User: The target is a DUF952 domain-containing protein: MSRATTAFKVLTADQMAALEDDEFEGAPVDIADGYIHLSTAEQLTETVDKHFAEQSDLWVAAVDLEALGERVKWEEARGGQLFAHIYGVLPLCVVTAYGALKRDEDGSVRLPVAG

The starting binder is a nanobody: QVQLVESGGGLVQAGGSLRLSCAASGSVSRILAMGWYRQAPGKQRELVAAISNRGSTDYADSVKGRFTISRGNAKNTVYLQMNSLSVEDTAVYYCAASDMYIPTPYNSYYVYDYWGQGTQVTVSS

Where do they meet?

Expert: The binder's CDR3 loop runs along a target strand, pairing backbones with the target's Tyr98 and Ala100, near its Lys102. CDR1 reaches the target's Asp57 and Trp59, and CDR2 its helical Asp21. Numbering is sequential along each chain, without an antibody scheme. All structures and outcomes here are computed, not measured.

User: With the start as template, what do D99Y and M100S do?

Expert: The binder's Asp99 pairs backbones with target Ala100 and forms a salt bridge with target Lys102, while its Met100 rests against target Gly99 and Pro112. The predicted effect is strongly negative. No reliable pose emerges, and either lost charge pairing or lost packing could be responsible.

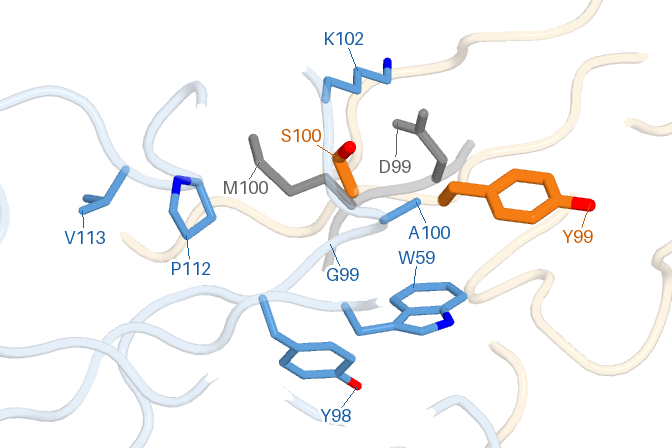
D99Y and M100S near target Lys102 and Pro112, with old side chains gray, new ones orange and target residues blue. Throughout, dashed lines are the polar contacts of just the one model drawn; the text counts only contacts that most of the models share.

User: What about D99K with Y114S?

Expert: The binder's Asp99 pairs with target Lys102, which its Tyr114 only grazes. This mutant has a strongly negative predicted effect and cannot be placed confidently. Two facing lysines may repel, though neither change is isolated.

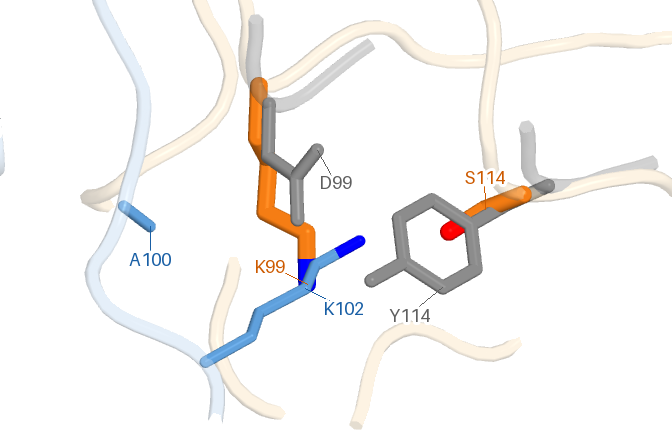
D99K and Y114S beside target Ala100 and Lys102.

User: And M100I alone?

Expert: The methionine lies against target Gly99 and Pro112. Replacing it is strongly negative in the prediction, leaving no dependable pose. A flexible, unbranched chain may fit here where isoleucine, branched near the backbone, cannot.

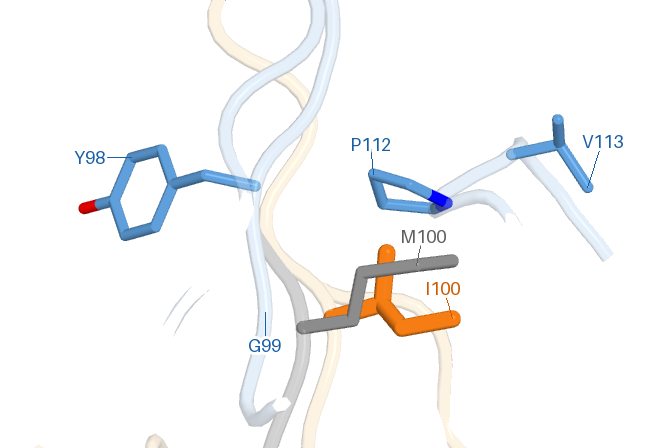
M100I beside target Gly99 and Pro112.

User: Suppose M100I comes with I102Y?

Expert: Besides that methionine, this replaces the binder's Ile102, which contacts target Ala97 and Ala114. Again the predicted effect is strongly negative, with the pose uncertain. M100I does that alone, so little can be learned about the tyrosine.

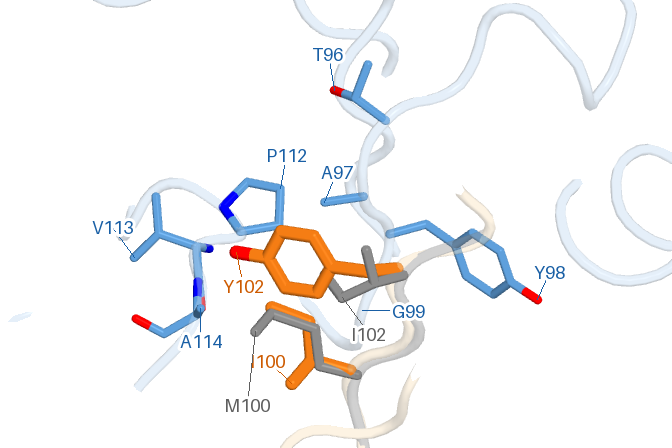
I102Y and M100I near target Ala97, Pro112 and Ala114.

User: How about N53F with I102E?

Expert: The binder's Asn53 brushes target Glu20, and its Ile102 sits against the two target alanines. The pair has a large negative predicted effect. No convincing complex forms, perhaps because glutamate brings charge to a nonpolar patch, although the phenylalanine may contribute.

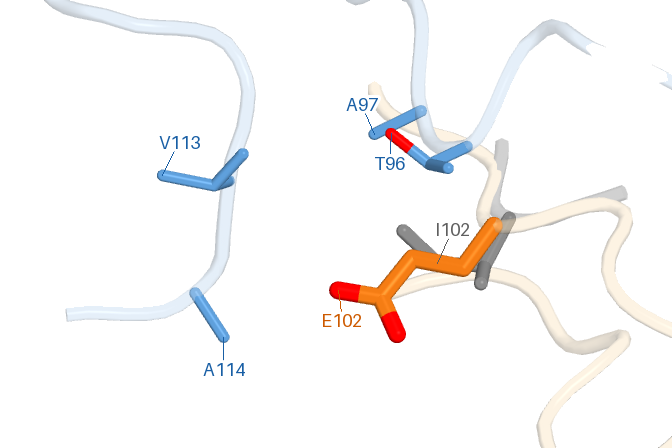
I102E near target Ala97 and Ala114.

User: What happens with Y101R and D113Y?

Expert: The binder's Tyr101 lies against target Tyr98 and pairs backbones with it; its Asp113 forms a salt bridge with target Lys102. The predicted effect is positive, and this mutant becomes the template. The new Arg101 keeps both interactions and adds a hydrogen bond to target Tyr98, while the new Tyr113 makes no lasting contact. Binder Arg54 also gains a salt bridge with target Glu20. These gains may outweigh the lost bridge.

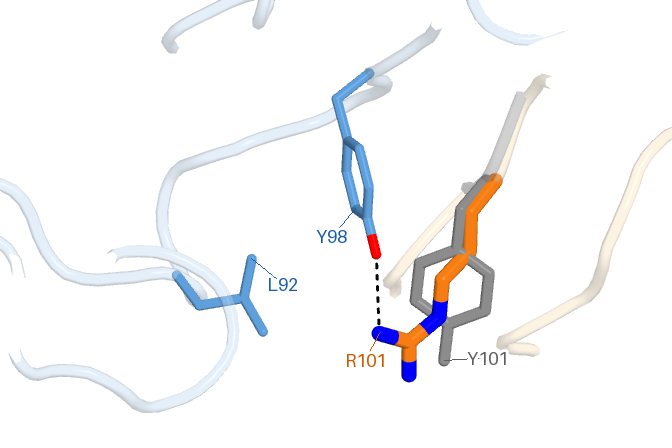
Y101R beside target Leu92 and Tyr98.

User: What does R101K do?

Expert: The arginine packs against target Tyr98 and hydrogen-bonds to it. With lysine, the predicted effect is strongly negative and the pose unresolved. Positive charge alone seems insufficient; arginine's flat guanidinium group may suit the aromatic neighbour better.

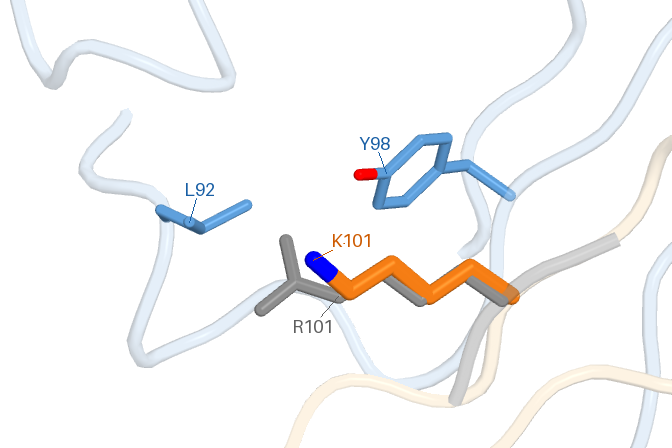
R101K near target Leu92 and Tyr98.

User: And T57I with Y113D?

Expert: Neither Thr57 nor Tyr113 of the binder touches the target consistently. The predicted effect is about neutral, so the template stays. The new Ile57 finds no steady partner, while Asp113 restores the bridge to target Lys102. The contacts don't explain why that brings no gain.

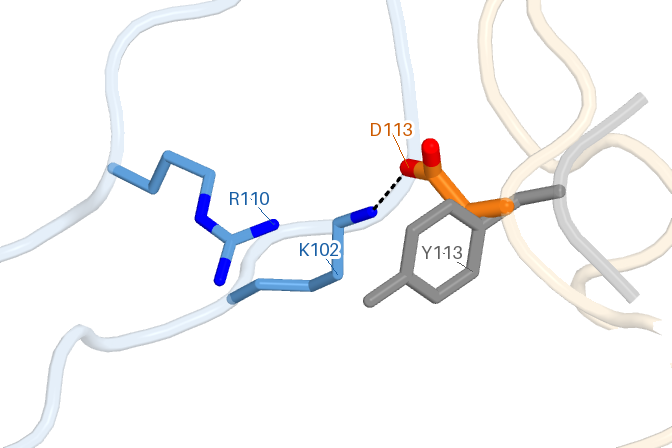
Y113D near target Lys102 and Arg110.

User: What of D99L with I102W?

Expert: The aspartate holds target Ala100 and Lys102, and the isoleucine meets target Ala97 and Ala114. Together the changes are strongly negative in the prediction, yielding no trustworthy pose. Leucine cannot form the salt bridge, and tryptophan may be too bulky.

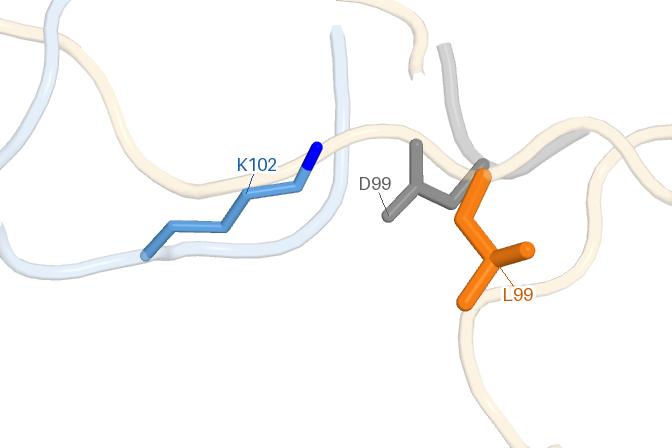
D99L, overlaid on the template's pose, beside target Lys102.

User: How do R30F and D99F fare?

Expert: The binder's Arg30 touches target Ala100 and hydrogen-bonds to the backbone of target Leu101. It also lies near the like-charged target Lys102, the partner of binder Asp99. A strongly negative predicted effect follows, without a credible pose. Any relief from repulsion is probably outweighed by losing polar contacts.

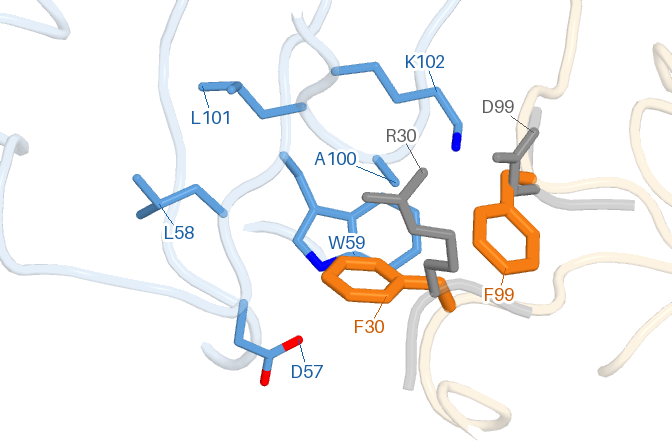
R30F and D99F near target Ala100, Leu101 and Lys102.

User: And D99N with Y114P?

Expert: The aspartate bridges to target Lys102, which the tyrosine hardly reaches. Here the predicted effect is strongly negative, and the binder's placement is uncertain. Asparagine keeps the shape without the charge, but proline could also distort the loop's base.

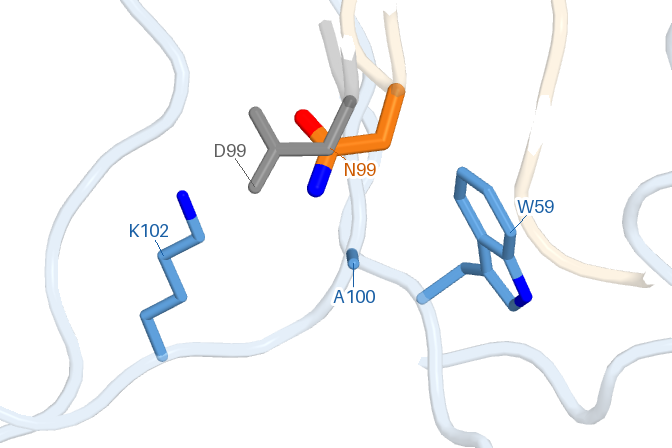
D99N near target Trp59, Ala100 and Lys102.

User: What comes of R101W with Y109L?

Expert: The binder's Arg101 engages target Tyr98; its Tyr109 has no stable target contact. The prediction shows a large negative effect and no settled pose. Tryptophan may fit poorly, or the tyrosine may help shape the loop.

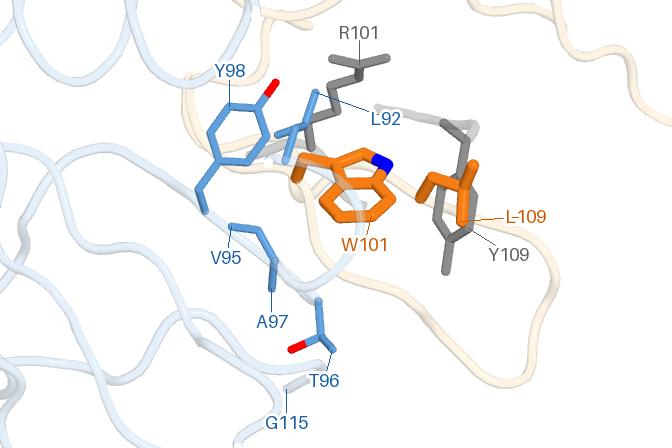
R101W and Y109L with target Leu92, Tyr98 and Gly115.

User: What about N53R with Y113D?

Expert: In the template, neither old residue holds a steady target contact. The predicted effect is positive, and both changes enter the template. The new Arg53 forms a salt bridge with target Glu20, and Asp113 regains its bridge to target Lys102. Since Y113D brings no gain alongside T57I, the arginine is the likelier cause, though it is never tested alone.

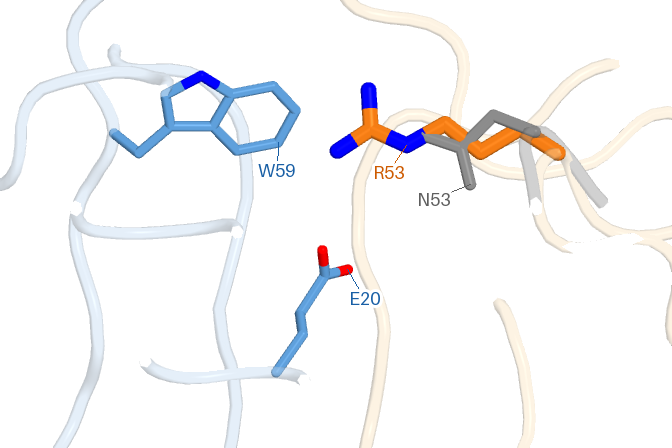
N53R beside target Glu20 and Trp59.

User: And P103I?

Expert: The proline nestles against target Leu92, Val95, Thr96 and Tyr98. This change has a positive predicted effect and joins the template. Isoleucine keeps those contacts and adds a backbone hydrogen bond with target Thr96. Unlike proline, it has a backbone NH to donate, which plausibly extends the strand pairing. Elsewhere, binder Asp99 gains packing against target Ala100, while binder Ile102 loses it against target Ala97.

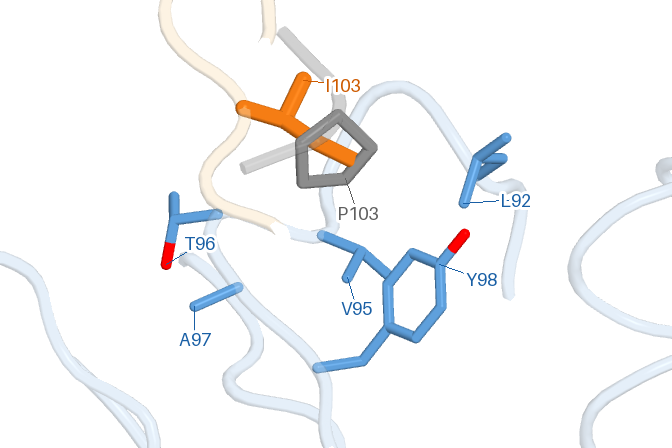
P103I among target Leu92, Val95, Thr96 and Tyr98.

User: What do R101G and I103Y do?

Expert: The arginine lies on target Tyr98, and the isoleucine covers the patch around target Leu92 and Val95. Their replacement has a strongly negative predicted effect. Both backbone pairings survive, but glycine loses the side-chain contacts. The new Tyr103 touches target Thr96 and Tyr98, hydrogen-bonding to the latter, yet leaves target Leu92 and Val95. Lost packing at either position could explain the result.

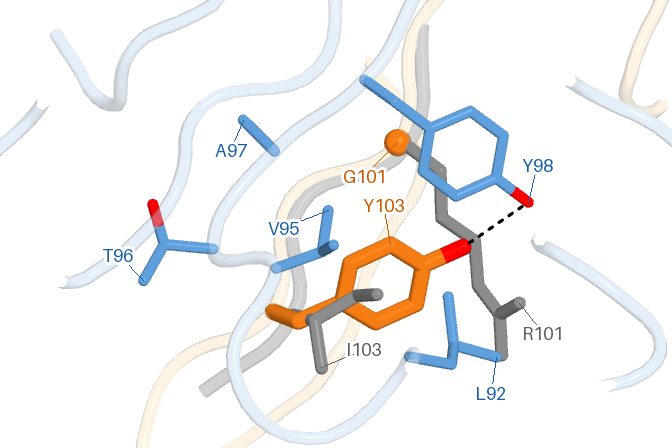
I103Y and R101G near target Leu92, Val95 and Tyr98.

User: How does R101Y fare?

Expert: The arginine meets target Tyr98 through backbone pairing, packing and a further hydrogen bond. The predicted effect is negative, so the template keeps it. Tyrosine retains the pairing and packing but lacks the further bond, suggesting that this bond is part of arginine's advantage.

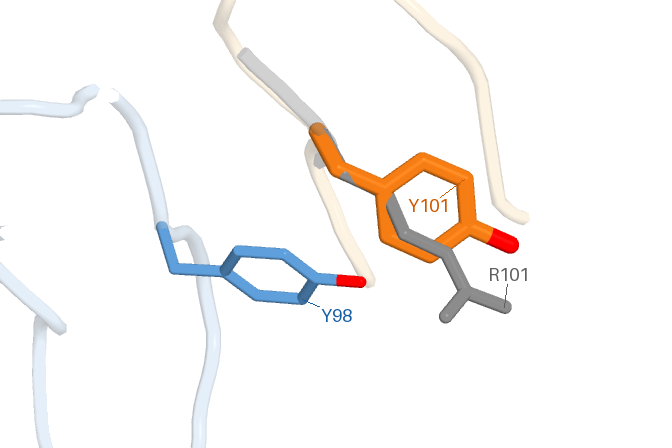
R101Y beside target Tyr98.

User: Which design is best overall?

Expert: The template carrying N53R, Y101R and P103I, with its original Asp113 restored, is predicted to be far better than the start: QVQLVESGGGLVQAGGSLRLSCAASGSVSRILAMGWYRQAPGKQRELVAAISRRGSTDYADSVKGRFTISRGNAKNTVYLQMNSLSVEDTAVYYCAASDMRIITPYNSYYVYDYWGQGTQVTVSS

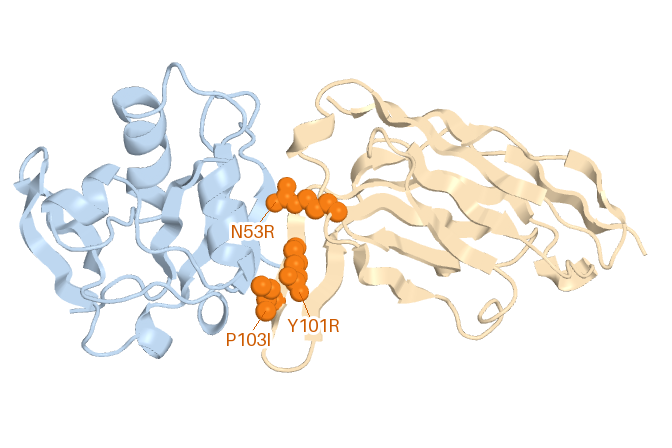
The final complex, with the target pale blue, the binder pale orange and side chains that differ from the start as orange spheres.

User: What does this target want from a binder?

Expert: The predictions favor a CDR3 whose positions 99, 101 and 103 pair backbones with target Ala100, Tyr98 and Thr96. Along that binder stretch, they prefer flexible Met100, hydrogen-bonding Arg101 and aliphatic Ile103 with its free backbone NH. Acidic Asp99 and nonpolar Ile102 also look worth keeping, although neither is changed alone.

Around this core, they favor complementary charges: binder Arg53 and Arg54 facing target Glu20 and Asp21, and binder Asp99 facing target Lys102, with binder Asp113 apparently optional. They argue against isoleucine at binder position 100, lysine or tyrosine at 101, and proline at 103. Less certainly, they also disfavor removing the charge at 99, or placing bulky aromatics at 102 or 103.